# Tuning a minibinder's interface with a DUF1877 family protein

The starting design is a 67-residue minibinder that lays its second helix against a DUF1877 family protein from Bacteroidota, with its first helix and first strand adding contacts. Every structure here is computed, and every effect on binding is a judgment drawn from a modelled interface, not a measurement.

Target sequence: MGQSATLYRISNSTFVQSENPDTDVSFYISSAKSNATFEGSFMGIEYVLSKSLKHLDKELLSEIFNPTKLIGGENVENMPIEEQFELYENGSLIPYLDPFTISKINRLLNEMSEAAIDLNYNSKELNKNGIYPEVWHDDNSADQAFNKRHLSEDFIELKTIISQAHQEQDYILVFVG

Starting binder: MSSLRFRDLRELGISWFLLRQVVRYALRNGIDSNYFRYRDRYYHIVRDDGAWYLYLIDEDEYRRRTR

Predicted starting complex, target first:
Amino acid sequence: MGQSATLYRISNSTFVQSENPDTDVSFYISSAKSNATFEGSFMGIEYVLSKSLKHLDKELLSEIFNPTKLIGGENVENMPIEEQFELYENGSLIPYLDPFTISKINRLLNEMSEAAIDLNYNSKELNKNGIYPEVWHDDNSADQAFNKRHLSEDFIELKTIISQAHQEQDYILVFVG
Amino acid sequence: MSSLRFRDLRELGISWFLLRQVVRYALRNGIDSNYFRYRDRYYHIVRDDGAWYLYLIDEDEYRRRTR
Repeated sequence: MGQSATLYRISNSTFVQSENPDTDVSFYISSAKSNATFEGSFMGIEYVLSKSLKHLDKELLSEIFNPTKLIGGENVENMPIEEQFELYENGSLIPYLDPFTISKINRLLNEMSEAAIDLNYNSKELNKNGIYPEVWHDDNSADQAFNKRHLSEDFIELKTIISQAHQEQDYILVFVG
Repeated sequence: MSSLRFRDLRELGISWFLLRQVVRYALRNGIDSNYFRYRDRYYHIVRDDGAWYLYLIDEDEYRRRTR
């Protein structure tokens, strides 16, 4: 069983509850307006979409599945890594995208070709570059995963949740595991 | 573009999120190699030729390298 990335779209009023450090993760999840799950595909999407991007846009793209902003731990990036592990284990550390970052990502994704995945997908390149889960292939049958069709469908889903969050000035919580 | 090479993460017992935090920590501190413990396992992450590699190591190697 592999890892997934799940994005939860939450309102500003839900997000401000993060000012209370005792707010449980379950509150954010139960209050989400919508969500999207990327089962094993998240690093593949990032890699394939990034191939035609310049450095700054690659860094912006990388925020989607590995946000630098975290609920519950301002300045935690300067802590010894073992302390960060403890905060994560206690549910005190939640990666997120703010509305400003979401709006920039929305523009970036809208400027990409609708065929970006089809044009840039290369199973041999993905596997050679160690892109998780390293089982990429070219059988695009409807019931197979880790192929061009899978990434193309997930790209549409990604654009949808980002666009919805942009339109409503939401936050997105990102859980990878 | 940096990439992280790894075996099945469920088998290694650490999430992609935490691995990215380890890499961010290393980059912020200007180091190319980091040894860390998570739960009951020991790891070595190293940057080589633009990519990051993860190795599961035993306790003796961990203690020798972090002493």

Along the second helix, binder Trp16 rests on target Phe42 and Met43, while binder Leu18 meets target Phe85 and Tyr88. Each step modifies the baseline, meaning the best design so far.

## Step 1: Leu9 to Met, Phe17 to Trp, Phe36 to Met

Binder Leu9, in the first helix, touches target Gln3. Phe17, in the second, lies against target Leu70, Tyr88 and Pro95, and the strand's Phe36 meets target Phe85.

These replacements are predicted to weaken binding and are dropped. Trp17 adds target Asn66 to its neighbors and Met36 keeps its partner, but Met9 leaves Gln3. That loss, or the flexibility of two methionines, may be the cost.

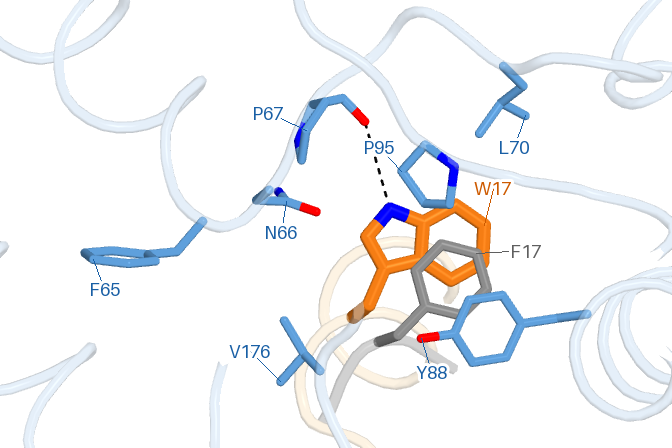
Phe17 to Trp, with the old side chain gray, the new one orange, and target residues including Asn66, Leu70 and Tyr88 blue. Dashes in these pictures mark polar contacts in a single prediction; the text goes by what most predictions agree on, which may be fewer bonds.

## Step 2: Phe17 to Arg, Arg20 to Gln, Gln21 to Met

On the binder's second helix, Phe17 offers only packing, Arg20 forms a salt bridge with target Glu46, and Gln21 hydrogen-bonds to target Gln84.

Computed binding goes up, making this the baseline. Arg17 hydrogen-bonds to target Asn66 and the Pro67 backbone, Gln20 also bonds to Asn66, and Met21 settles against target Gln84 and Tyr88. Arginine can pack with its stem while bonding with its tip, and together the new contacts apparently outweigh the lost salt bridge.

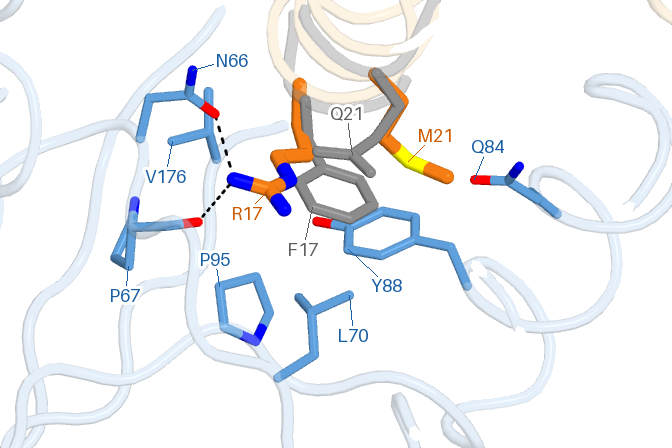
Phe17 to Arg and Gln21 to Met, beside target Asn66, Pro67, Gln84 and Tyr88.

## Step 3: Arg10 to Glu, Tyr25 to Leu, Arg39 to Glu

In the binder's first helix, Arg10 grazes the target's N-terminus. Second-helix Tyr25 covers target Ile81, and loop residue Arg39 pairs with target Glu89.

The set is predicted to be very harmful, so the baseline stands. No reliable pose emerges, though repulsion between Glu39 and target Glu89 is a plausible contributor.

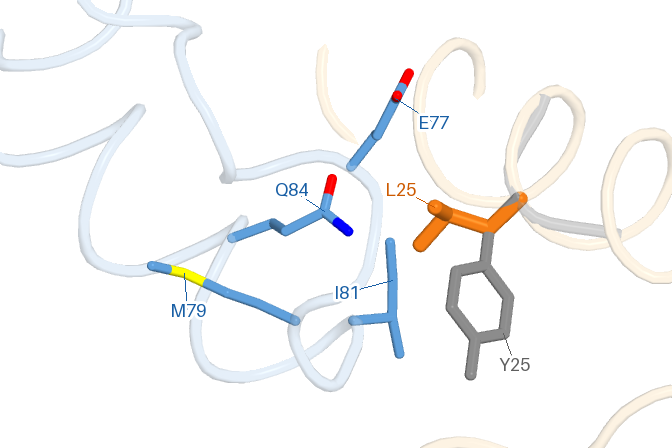
Tyr25 to Leu, overlaid on the baseline's pose near target Met79, Ile81 and Gln84.

## Step 4: Arg5 to Ser, Gln20 to Arg, Met21 to Gln

Arg5, in the binder's opening loop, bonds to the backbone of target Asn129. Gln20 bonds to target Asn66, and Met21 leans on target Gln84 and Tyr88.

Computed binding falls sharply, and the variant, which cannot be placed with confidence, is discarded. Positions 20 and 21 merely regain their starting residues, so those may suit Arg17 poorly, or losing Arg5 may matter.

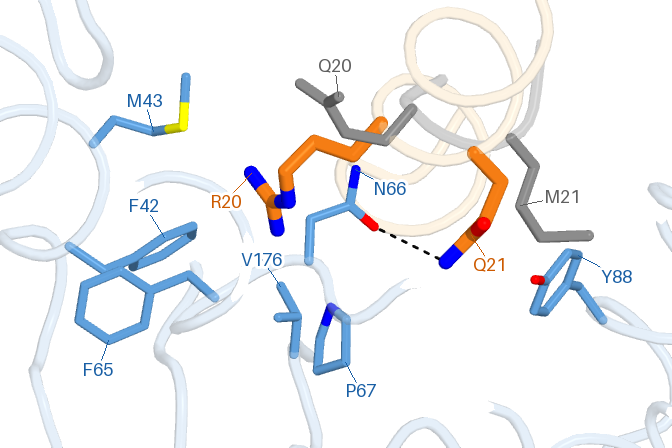
Met21 to Gln and Gln20 to Arg, with target Met43, Asn66 and Tyr88.

## Step 5: Leu4 to Phe, Leu18 to Ile, Met21 to Thr

The binder's loop residue Leu4 brushes target Met43 and Gly130, while Leu18 and Met21 share target Tyr88.

The combination is predicted to diminish binding greatly and is not kept. There is no dependable pose to inspect, but threonine may be too short to replace methionine's packing.

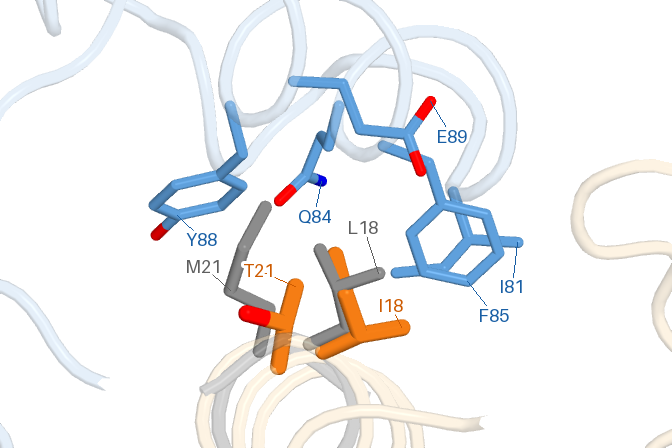
Met21 to Thr and Leu18 to Ile, near target Gln84, Phe85 and Tyr88.

## Step 6: Arg10 to Phe, Ile14 to Val, Arg17 to Pro

Binder Arg10 makes only glancing contact, loop residue Ile14 bonds through its backbone to target Gln3, and Arg17 bonds to target Asn66 and Pro67.

Predicted binding is much weaker, leaving the baseline unchanged. Phe10 rests on target Met1 and Gly2, and Val14 keeps the backbone bond. Pro17 is the likeliest culprit, since it loses arginine's hydrogen bonds.

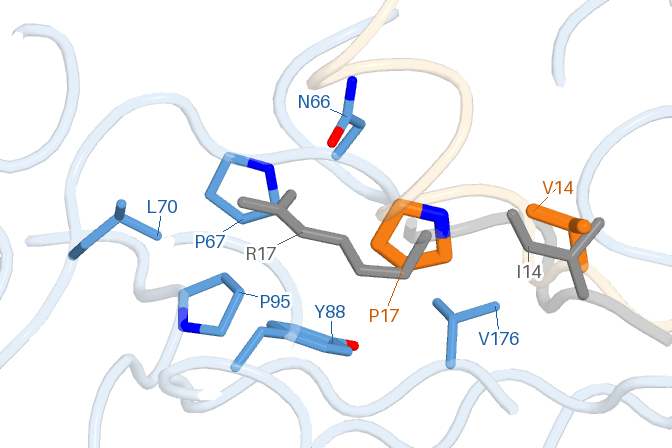
Arg17 to Pro and Ile14 to Val, with target Asn66, Pro67, Tyr88 and Val176.

## Step 7: Trp16 to Tyr, Leu18 to Ile, Val22 to Ala

All three lie on the binder's second helix. Trp16 nestles among target Phe42, Met43, Phe65, Asn66 and Val176. Leu18 meets target Phe85 and Tyr88, and Val22 meets target Ile81 and Phe85.

Together they are predicted to strengthen binding and are carried forward. Tyr16 retains target Phe42, Met43 and Val176, Ile18 keeps both partners, and Ala22 hardly reaches the target. The contacts thin out, so they do not explain the gain.

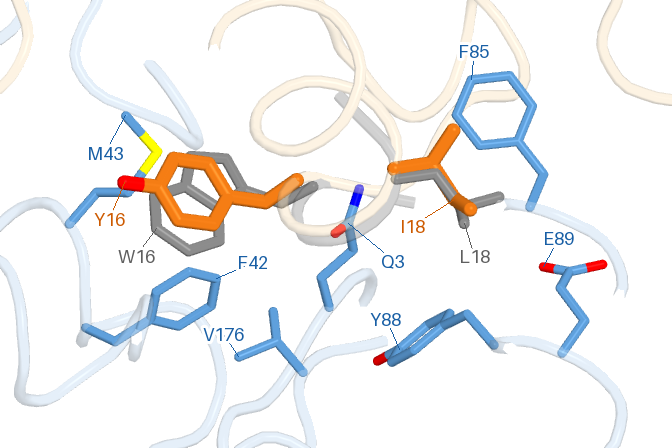
Trp16 to Tyr and Leu18 to Ile, against target Phe42, Met43, Phe85 and Tyr88.

## Step 8: Met21 to Arg, Ala22 to Leu, Tyr25 to Arg, Asn34 to Tyr

Binder Met21 touches target Gln84, Phe85 and Tyr88. Ala22 skims target Ile81, Tyr25 covers it, and the strand's Asn34 has no regular partner.

Computed binding goes down steeply, no convincing pose is found, and the replacements are dropped. Two new charges probably suit this largely hydrophobic patch poorly.

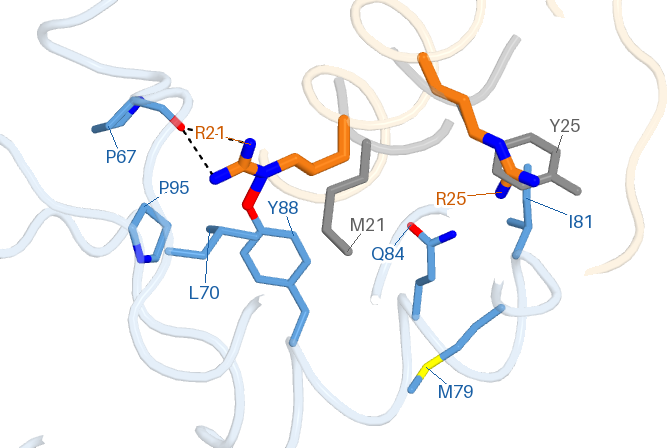
Met21 to Arg and Tyr25 to Arg, near target Ile81, Gln84 and Tyr88.

## Step 9: Arg5 to Glu, Tyr35 to Leu, Tyr38 to Glu

Binder Arg5 and Tyr35 lightly touch target Asn129 and Glu82, respectively. Tyr38, on the strand, lies against target Phe85 and hydrogen-bonds to target Glu89.

This set is predicted to be harmful and is left behind. Glu5 stays peripheral and Leu35 loses contact. Glu38 still reaches Phe85 but puts a negative charge beside Glu89, a likely penalty.

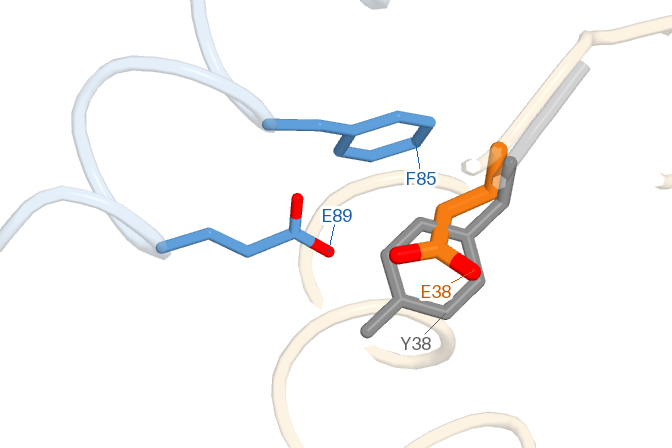
Tyr38 to Glu, beside target Phe85 and Glu89.

## Step 10: Met1 to Phe, Leu4 to Phe, Phe6 to Tyr, Leu9 to Phe

The binder's Met1 and Leu4 make little or no contact. In its first helix, Phe6 meets target Met43, and Leu9 meets target Gln3 and Tyr132.

The replacements are predicted to be harmless but bring no clear gain, so the baseline stays. Tyr6 keeps Met43 and Phe9 now reaches it too, while Phe1 and Phe4 only graze the target. Extra aromatic bulk at these positions seems to add little.

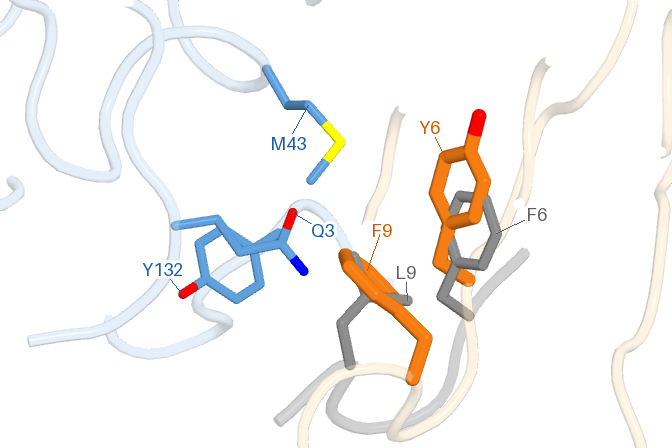
Phe6 to Tyr and Leu9 to Phe, with target Gln3, Met43 and Tyr132.

## Step 11: Ser3 to Pro, Phe6 to Leu, Arg10 to Phe, Asp58 to Ser

Binder loop residues Ser3 and Asp58 have no lasting target contact. Phe6 rests on target Met43, and Arg10 skims target Met1 and Gly2.

The combination is predicted to boost binding and becomes the baseline. Leu6 withdraws as Phe10 fits against target Gln3, Met43 and Tyr132. Binder Arg7 gains a bond to the target's Pro133 backbone, although binder Ile14 and Gln20 lose their bonds. Phe10 may help, with any benefit in step 6 masked by Pro17.

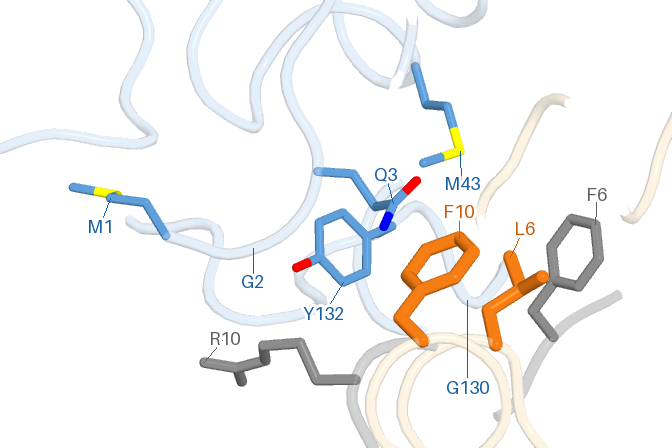
Arg10 to Phe and Phe6 to Leu, among target Gln3, Met43, Gly130 and Tyr132.

## Step 12: Leu9 to Ile, Ile14 to Val, Asn29 to Arg

In this baseline, none of these binder residues touches the target consistently.

The replacements are predicted to be helpful, and all are kept. Ile9 and Val14 remain uninvolved, while Arg29 reaches from the second helix to the backbone of target Glu77. Binder Gln20 regains its bond to target Asn66, and binder Tyr25 picks up target Pro80. Arginine's length plausibly extends the interface.

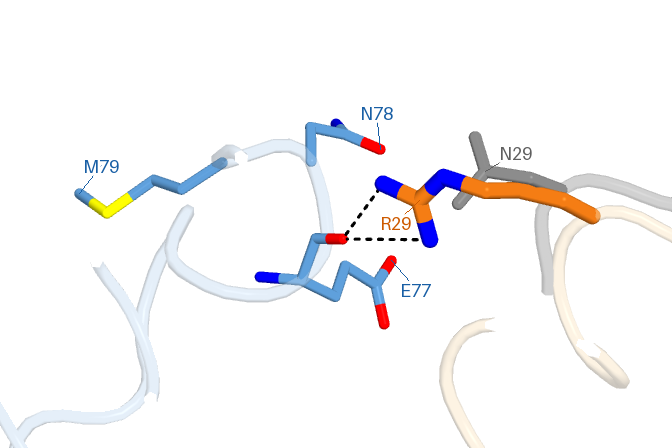
Asn29 to Arg, beside target Glu77, Asn78 and Met79.

## Step 13: Phe36 to Tyr, Tyr38 to Ser, Tyr62 to Met

Binder Phe36 and Tyr38 both press on target Phe85, with Tyr38 also bonding to target Glu89. Tyr62, in the third helix, brushes target Glu82.

Computed binding drops a long way, and the baseline holds. Tyr36 and Met62 keep their predecessors' contacts, but little Ser38 loses both packing and hydrogen bond, which probably accounts for much of the decline.

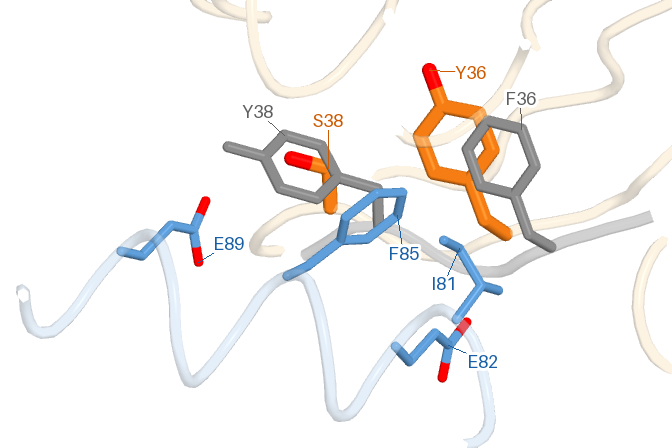
Phe36 to Tyr and Tyr38 to Ser, near target Glu82, Phe85 and Glu89.

## Step 14: Arg5 to Glu, Ala22 to Asp, Arg28 to His

Binder Arg5 now forms a salt bridge with target Glu134, as second-helix Arg28 does with target Glu77. Ala22 skims target Ile81 and Phe85.

These changes are predicted to weaken binding and are set aside. Glu5 faces a like charge, Asp22 sits against nonpolar Phe85, and His28 trades the salt bridge for a hydrogen bond to target Asn78. Poorer charge matching is a reasonable explanation.

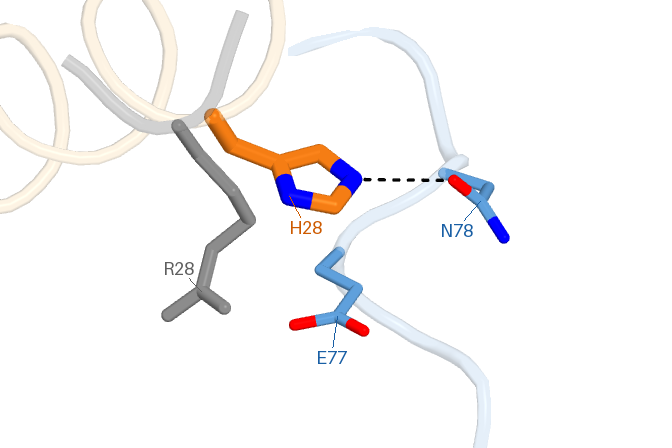
Arg28 to His, with target Glu77 and Asn78.

## Step 15: Phe10 to Leu, Tyr25 to Phe, Tyr38 to Met

Binder Phe10 touches target Gln3, Met43 and Tyr132. Tyr25 covers target Pro80 and Ile81, and Tyr38 engages target Phe85 and Glu89.

The set is predicted to diminish binding greatly and is not adopted. Each position sheds a target partner: Leu10 loses Met43, Phe25 loses Pro80, and Met38 loses Glu89. These losses may add up.

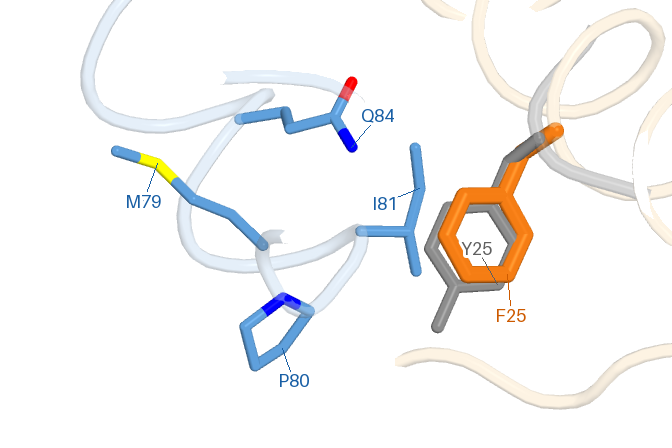
Tyr25 to Phe, beside target Met79, Pro80, Ile81 and Gln84.

## The resulting design and what the target favors

The best design comes from step 12 and carries the replacements of steps 2, 7, 11 and 12. Its interface is confidently modelled, and its predicted binding is far stronger than at the start.

Final binder: MSPLRLRDIFELGVSYRILQMAVRYALRRGIDSNYFRYRDRYYHIVRDDGAWYLYLISEDEYRRRTR

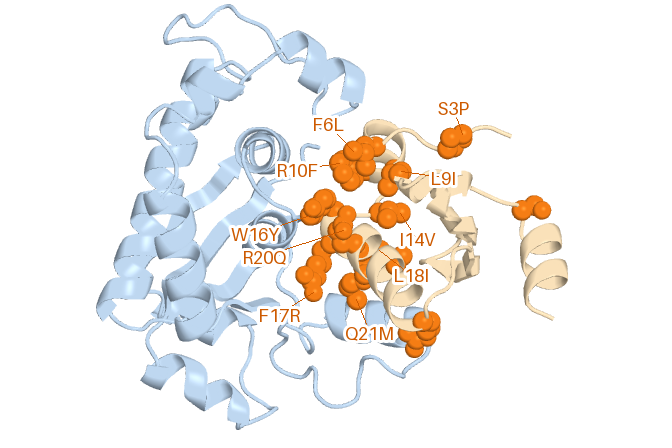
The whole final complex, with the target pale blue, the binder pale orange, and side chains that differ from the start as orange spheres.

Because replacements came in groups, individual preferences remain inferences. The predictions favor a second helix that combines packing with hydrogen bonding. Binder Tyr16 sets a ring against target Phe42 and Met43, while binder Ile18, Met21 and Tyr25 cover the largely hydrophobic surface from target Pro80 to Tyr88. Binder Arg17, Gln20 and Arg24 supply hydrogen bonds around target Asn66 and Pro67.

Flanking that helix, the predictions favor aromatic binder residues: Phe10 near target Met43, Phe36 on target Phe85, and Tyr38, which both packs and bonds to target Glu89. Binder arginines at 5, 28, 29 and 39 suit the rim formed by target Glu134, Glu77 and Glu89.

The computed outcomes argue against acidic residues facing that rim, proline at binder position 17, polar or charged side chains at 21, and giving up the tyrosines at 25 and 38.